Designing a minibinder against a Flavobacteriaceae DUF4157 protein

Our target is a DUF4157 domain-containing protein from Flavobacteriaceae, or possibly one domain of it: MRKIIFIIIASLFFKISQAQQNDAQALFYNVGIHSVFSGIGAVINKKPNDKFGKTFLKGFAQGALGGYLVFESKRLIRTFYREDDFVYVWPSKVLNAAGTSITENAVSNINFWEKWHLNIGFNRFEINTKEKFKLKYRIMPFALAGTIVTASQGKFDFERSLKTGTFVFTTDFISPNRVENARVNGRVPLFTNSVLILNNQAGDDALAHELIHTYQYESFSFVNSYLDKPLNDLFANTESGFLKTYNKIFYTDFNFLVVNALFGIEDLNSNTAFDNFFEREADYYSNRFRFD

We start from this 78-residue minibinder: EREREREREREREREKERLRKEFRKFLTIFTAISIIYIIKQAYRYNGKLTPPYKFSIIIVVLEAKQVELAFDVYLDKL

Structure prediction before any mutation:
């Protein structure tokens, strides 16, 4: 019963905020989502002797900061489009990474500054700034799988990838079942943090729209952090060489399932492929309006 | 004394199994929704289930198994 109520509330939340129509609503969504999930995560990872309410409020406040930085990163993508200048994209990516790092820390119930990451597609670069400074590289396996699928659908665009810090692919493929809507072709089956755009859309808002989808994927990176305590204990105490090696090489992006399920929930409640929250959010930050 | 402690331990194990069953229900729903969406998109854009979409379903199933195992680790550490 409580689980069904949670699913209904989450679904209603997405329906009520169908599209971010102004920056106040966009701020509220990003701060609200990151605050609430960070507060919950902090409590899940609570130290035995700490107070429930204090732990929640600390996580909530840190998640608000993370969510604010994520919001501002999306605004920089809108600036990239509006000014037609790639100079905004890397700063946006770094700001997004800072916001998601703060959210991950809040969910893990650690101080907001302790761990930082930057994801370049499936590549995850990590630093710890509280203890011994240590640079780590790990692979996100589901983002890697998604990138392989995307690569099979298009050609690698080195210039745009370098300018955006994102794996960008282009295609000329037009889906045979897309006669009634020639604007949307060759969609990738996996929602991850790589990009596929039509080659003939060079210089339009398609890239900005797809970059927001990568931020939508990254915004749920904190799902992994809910399991930090038990997984860290497992890996620290295991005698399994396989598990030790796995943890050194891979950061499991558990958010892949969550994001694809949420996208699916929105699509089930939409009349068209473009009438869902995730597509409307991407349109908001790219000034790309479709069928409204 | 000793019987009372055994009963508290059995009660904790029953609660863990209850949580495991409830989580598996949620995981099944999320997995099913993801798979249905992938299939729907395949037919929407291609009129059939093509290999990239079949591979994507396998990826979703593999992740669901990893999520299930991760939650089992969490319950064992409670």
């Amino acid at each position: 019963m409580r689980k069904i109520i949670f699913i209904i509330i989450a679904s209603l939340f997405f329906k009520i905020s169908q599209a971010q129509q102004n920056d106040a609503q966009a701020l509220f969504y990003n701060v609200g989502i990151h605050s609430v999930f960070s507060g919950i995560g902090a409590v899940i990872n609570k130290k035995p002797n700490d107070k429930f309410g204090k732990t929640f409020l600390k996580g909530f406040a840190q998640g608000a900061l993370g969510g604010y930085l994520v919001f501002e990163s999306k605004r920089l993508i809108r600036t990239f489009y509006r000014e037609d200048d790639f100079v905004y994209v890397w700063p946006s990516k770094v700001l997004n990474a800072a916001g998601t790092s703060i959210t991950e820390n809040a969910v893990s119930n650690i101080n907001f500054w302790e761990k930082w990451h930057l994801n370049i597609g499936f590549n995850r670069f990590e630093i710890n700034t509280k203890e011994k400074f240590k640079l780590k590289y790990r692979i996100m396996p589901f983002a890697l799988a998604g990138t392989i699928v995307t690569a099979s659908q298009g050609k690698f665009d080195f210039e745009r990838s370098l300018k955006t810090g994102t794996f960008v692919f282009t295609t000329d493929f037009i889906s045979p079942n897309r006669v009634e809507n020639a604007r949307v072709n060759g969609r990738v089956p996996l929602f991850t943090n790589s990009v596929l755009i039509l080659n003939n859309q060079a210089g339009d808002d398609a890239l900005a729209h797809e970059l927001i989808h990568t931020y939508q994927y990254e915004s749920f990176s904190f799902v992994n952090s809910y399991l930090d305590k038990p997984l860290n204990d497992l890996f620290a105490n295991t005698e399994s060489g396989f598990l030790k090696t796995y943890n050194k090489i891979f950061y499991t992006d558990f958010n892949f399932l969550v994001v694809n399920a949420l996208f699916g929930i929105e699509d089930l409640n939409s009349n068209t492929a473009f009438d869902n929250f995730f597509e409307r959010e991407a349109d908001y930050y790219s000034n790309r309006f479709r069928f409204d | 004394e000793r019987e009372r402690e055994r009963e508290r331990e059995r009660e904790r194990e029953r609660e863990k199994e209850r949580l495991r069953k409830e989580f598996r229900k949620f995981l099944t729903i999320f997995t099913a929704i993801s798979i249905i969406y992938i299939i729907k998109q395949a037919y929407r854009y291609n009129g059939k289930l093509t290999p990239p979409y079949k591979f994507s379903i396998i990826i979703v199933v593999l992740e669901a198994k990893q999520v299930e195992l991760a939650f089992d680790v969490y319950l064992d550490k409670l």

The site is largely helical and hydrophobic. The binder's first helix lies along target residues Ala261 to Asp267 and reaches the loops around Ser175 and Pro189. Its second helix runs from target Val149, past Phe142, Phe254 and Phe256, to Pro230. All the structures and binding outcomes we will discuss come from computation, and none has been measured. Each step modifies the working design, meaning the best one so far.

We begin with Tyr37→Ile/Glu63→Met, and predicted binding is sharply reduced. Binder Tyr37 lies against target Phe263, Gly264 and Asp267, while Glu63 sits among Phe142, Phe254 and Phe256 and hydrogen-bonds to the Leu257 backbone. The variant has no reliable modelled placement, so we cannot inspect its contacts or blame either change. We keep the starting design.

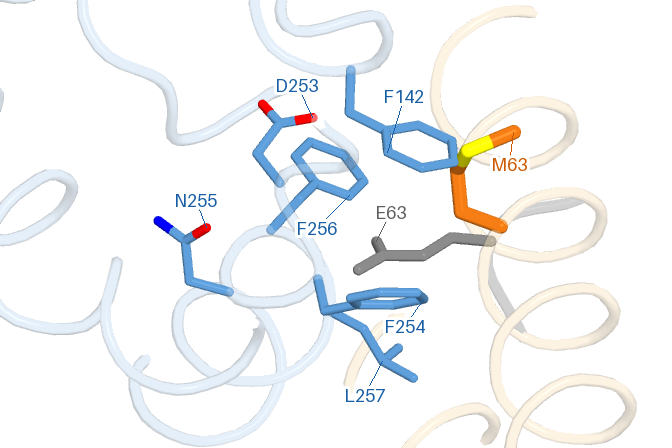
Glu63→Met near target Phe142, Phe254, Phe256 and Leu257, with the variant overlaid on the earlier pose; the old side chain is gray, the new one orange and the target blue. Throughout, dashed lines are the polar contacts of just the one model drawn; some don't hold up in repeat predictions, and the text doesn't count them.

Ser56→Asp, on the second helix, comes out behind in the prediction. Serine touches target Pro189 and Leu190, whereas aspartate keeps only Leu190, and neighbouring binder Phe55 loses target Val149. A carboxylate is costly to strip of water, and this nonpolar patch probably offers little in return. Serine stays.

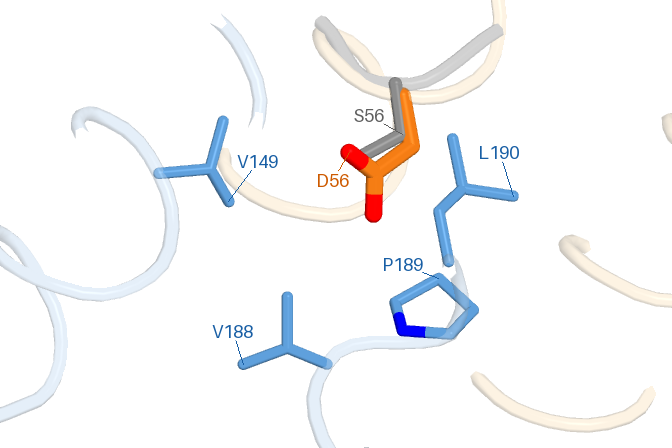
Ser56→Asp with target Val149, Val188, Pro189 and Leu190.

With Glu63→His, the modelled interface improves. Histidine gives up the bond to the target's Leu257 backbone, but nestles against Pro141, Phe142, Thr252 and Phe254 and hydrogen-bonds to Tyr246. A ring that can be neutral and still form hydrogen bonds plausibly suits this aromatic pocket better than an acid. The whole binder also shifts: its Ser34 switches from the backbone of target Ala261 to that of Leu257, and its Ile38 meets Leu190 and Phe256. His63 enters the working design.

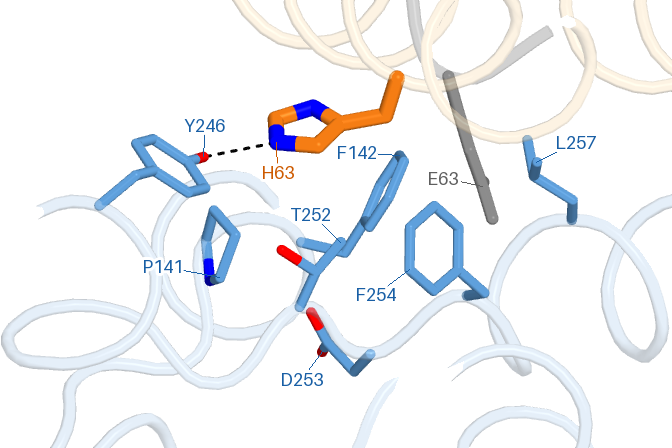
Glu63→His among target Pro141, Phe142, Tyr246, Thr252 and Phe254.

Next is Gln41→Ser/Gln66→Lys, which is expected to hurt badly. On the first helix, serine preserves Gln41's hydrogen bond to the target's Pro189 backbone but loses its packing against Pro189 and Leu190. On the second, lysine trades target Phe254 for Leu231 and Tyr246 while staying beside Phe235. Lost packing or a positive charge in hydrophobic surroundings could each be responsible. Both glutamines remain.

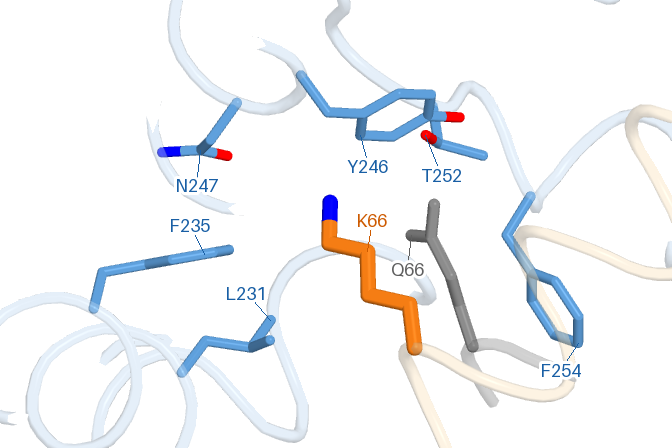
Gln66→Lys with target Leu231, Phe235, Tyr246 and Phe254.

For Arg44→Gly/Val67→Leu, the prediction falls far behind the working design. Binder Arg44 forms a salt bridge with target Asp267, though it also lies near the like-charged Arg178. Glycine retains only the backbone hydrogen bond to Ser175, and tends to loosen a helix. Leucine at 67 keeps target Phe254 and adds Leu227. The missing arginine is the more obvious suspect, but this pair cannot establish that. Neither change is kept.

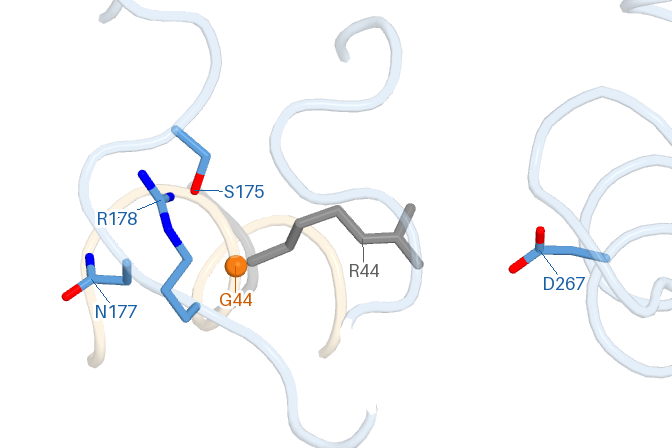
Arg44→Gly beside target Ser175, Asn177, Arg178 and Asp267.

Val73→Ala leaves predicted binding essentially unchanged. Near the end of the second helix, valine rests on target Pro230, while alanine merely grazes Leu234. The binder shifts, with its Ile38 losing contacts and its Phe30, Tyr53 and Phe55 gaining them. Either the valine contributes little or these adjustments compensate. We retain Val73.

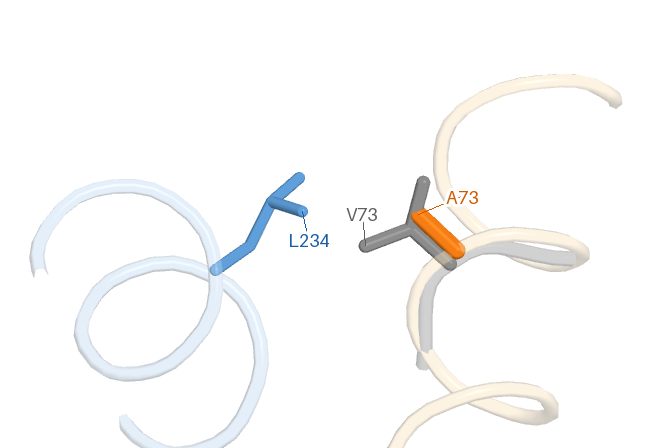
Val73→Ala near target Leu234, with the old binder overlaid on the new pose.

Now His63→Asp, and the modelled interface deteriorates. Aspartate bonds to the target's Leu257 backbone and touches Phe142 and Phe256, much as glutamate did, but loses Pro141, Thr252, Phe254 and the hydrogen bond to Tyr246. The pose moves, and binder Ser34 returns to target Ala261. Both acids thus trail histidine, which supports the inference that this pocket disfavors negative charge. His63 stays.

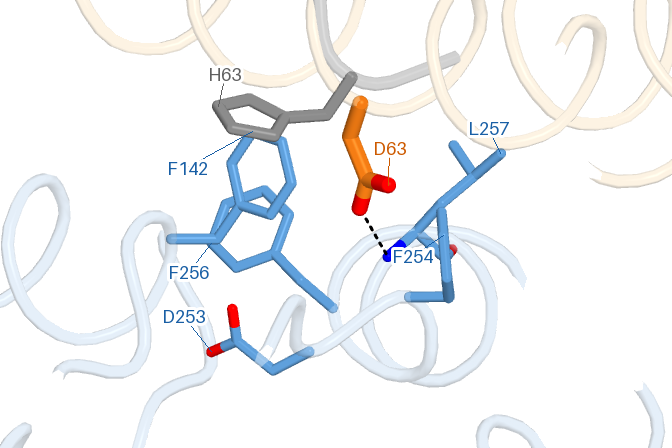
His63→Asp with target Phe142, Phe254, Phe256 and Leu257, the old binder overlaid on the new pose.

The pair Ser34→Ala/Ser56→Gln comes out ahead in the prediction. Alanine surrenders the hydrogen bond to the target's Leu257 backbone and rests against Ala261. At 56, where serine now only brushes the target, glutamine reaches Ala145, Leu190 and Phe256 and hydrogen-bonds to the Gly146 backbone. A longer, uncharged side chain may fill this space better, and alanine generally favors helices, but we cannot divide the credit. Both changes are carried forward.

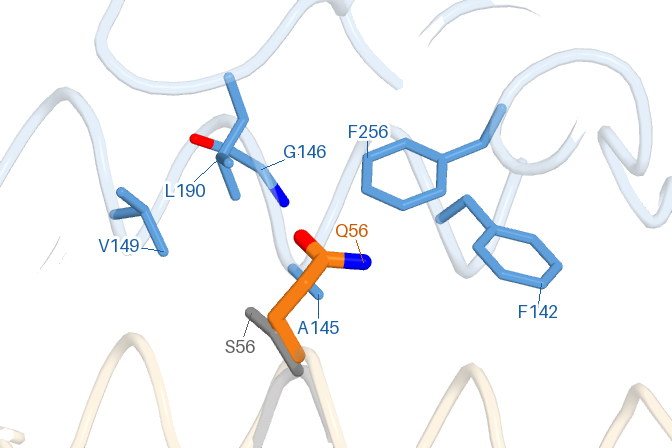
Ser56→Gln among target Ala145, Gly146, Leu190 and Phe256.

With Ala34→Asn, predicted binding is improved. Alanine simply touches target Ala261. Asparagine packs against Leu257, hydrogen-bonds to its backbone, and engages Asn260 through both side-chain and backbone hydrogen bonds. One turn away, binder Phe30 also gains Leu257. The amide seems to offer a useful combination of reach and polar pairing along this target helix. Asn34 joins the working design.

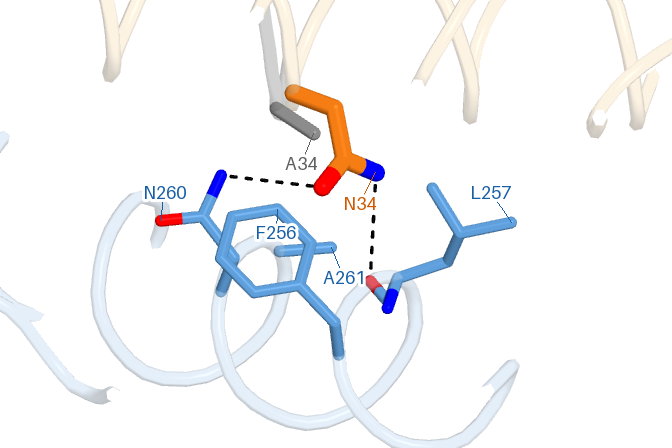
Ala34→Asn with target Phe256, Leu257, Asn260 and Ala261.

Lys40→Arg/Val73→Ala makes no real difference to the prediction. Arginine preserves lysine's salt bridge to target Asp267 and adds contact with Leu268, so either base appears able to serve. Alanine lets go of Pro230 and finds no stable partner. Binder Asn34 also loses its bonds to target Asn260, suggesting that those alone do not explain its advantage. We adopt neither change.

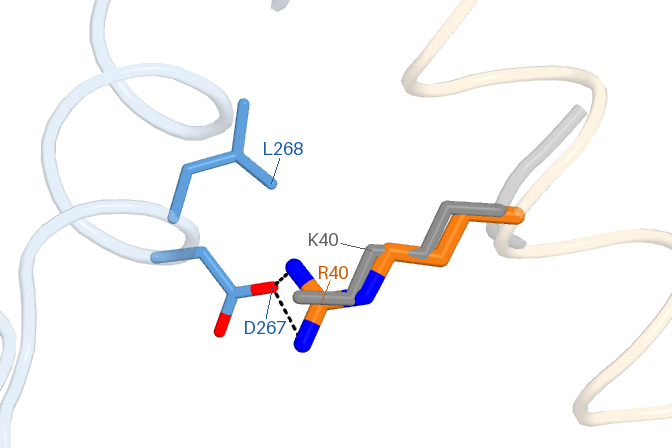
Lys40→Arg beside target Asp267 and Leu268.

After Gly47→Leu/Ile59→Met, the modelled interface is about as good as before. In the binder's connecting loop, leucine makes fuller contact with target Pro176, which glycine only skims. Methionine keeps isoleucine's contact with Phe142 and adds Pro141. However, binder Phe55, Val60 and His63 lose contact with target Ile148, Phe142 and Pro141, respectively, so the extra bulk may just redistribute the packing. The working design stands.

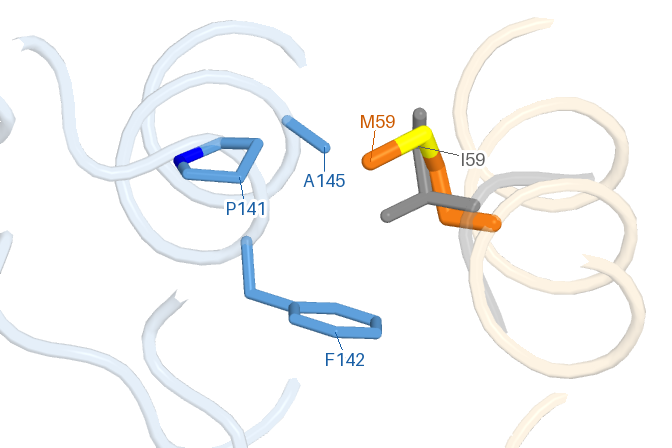
Ile59→Met with target Pro141, Phe142 and Ala145.

Phe30→Leu comes out level in the prediction. On the first helix, phenylalanine spans target Leu257, Val258 and Ala261, while leucine reaches only Leu257. Asn34 again loses target Asn260, but binder Gln41, Tyr45 and Val67 pick up contacts. An aromatic ring seems unnecessary here, although with nothing gained we keep Phe30.

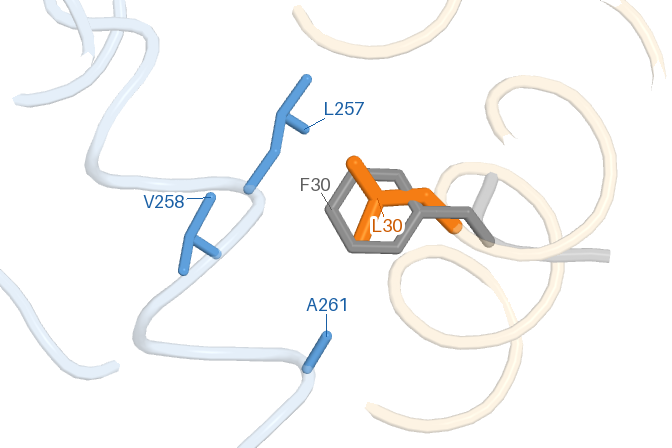
Phe30→Leu against target Leu257, Val258 and Ala261.

Tyr37→His/Gln56→Leu is expected neither to help nor to hurt. Histidine stays on target Phe263 and Gly264, exchanges Asp267 for Asn260, and hydrogen-bonds to the Pro189 backbone. Leucine keeps glutamine's current partners, Ala145 and Phe256, and adds Val149 and Leu190. Asn34's bonds to target Asn260 drop out here too. Each replacement looks chemically compatible with its surroundings, though opposing effects could be cancelling. Tyr37 and Gln56 remain.

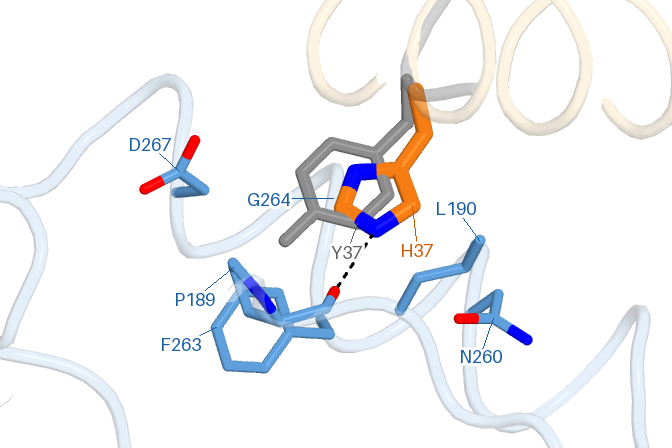
Tyr37→His with target Pro189, Asn260, Phe263, Gly264 and Asp267.

With Tyr74→Val, the modelled interface deteriorates severely. Near the tip of the second helix, tyrosine packs against target Ile44 and Pro230 and hydrogen-bonds to the Tyr226 backbone. Valine reaches only Pro230. This is a lone change, so the tyrosine clearly matters to the prediction, probably because its ring and hydroxyl pin down this end of the binder. We keep it.

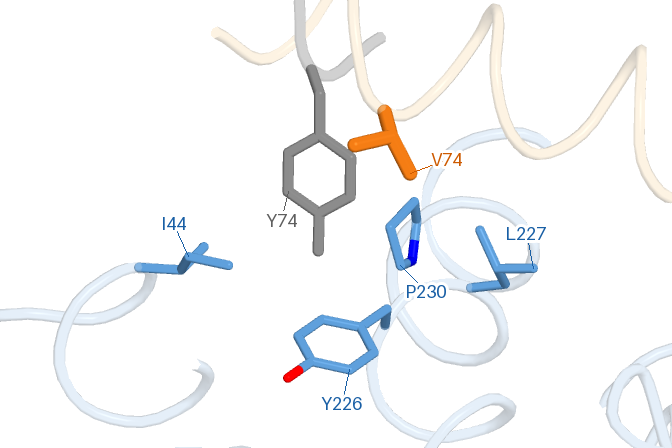
Tyr74→Val among target Ile44, Tyr226, Leu227 and Pro230.

Val73→Ala, now by itself in the Asn34 and Gln56 background, leaves predicted binding about where it was. Valine's packing on target Pro230 dwindles to a faint touch, and binder Tyr45 gains target Gln153. Side-chain size appears to matter much less here than at neighbouring position 74. Valine is retained.

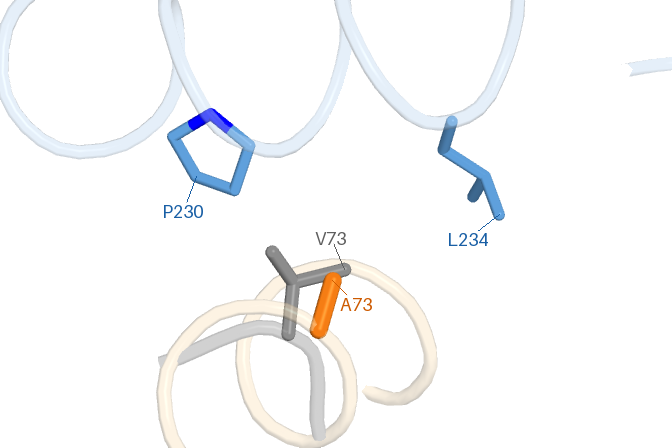
Val73→Ala near target Pro230 and Leu234.

The best design overall therefore carries Ser34→Asn/Ser56→Gln/Glu63→His. It comes out far ahead of the start in the prediction, with a confidently modelled interface: EREREREREREREREKERLRKEFRKFLTIFTAINIIYIIKQAYRYNGKLTPPYKFQIIIVVLHAKQVELAFDVYLDKL

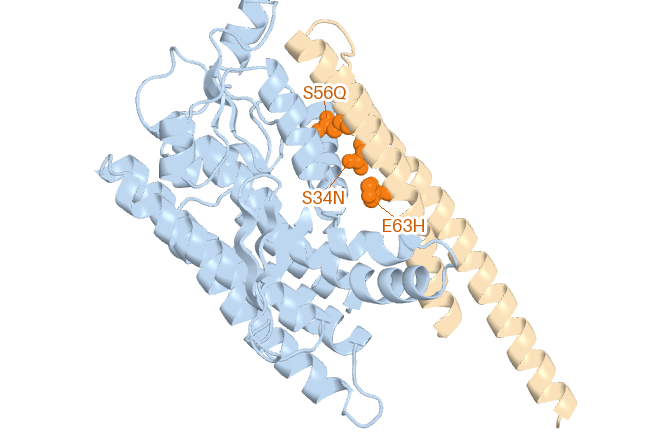
The final complex, with the target pale blue, the binder pale orange and the side chains that differ from the start as orange spheres.

So what does this target want? The predictions favor two helices covering its hydrophobic surface, with polar groups placed where they find partners. The clearest preferences are for binder His63 in the pocket of target Phe142, Phe254 and Tyr246, Asn34 against target Leu257, and Tyr74 reaching target Ile44 and the Tyr226 backbone. From paired changes, they more tentatively favor a sizeable uncharged residue at 56, such as glutamine or leucine, a ring at 37, and keeping Gln41, Arg44, Val67 and Gln66. Binder Lys40 and Arg44 supply positive charge opposite target Asp267.

There appears to be latitude at binder positions 30, 47, 59 and 73, and for arginine at 40. The predictions argue against aspartate at 56, either acid at 63, and cutting Tyr74 down to a small side chain such as valine.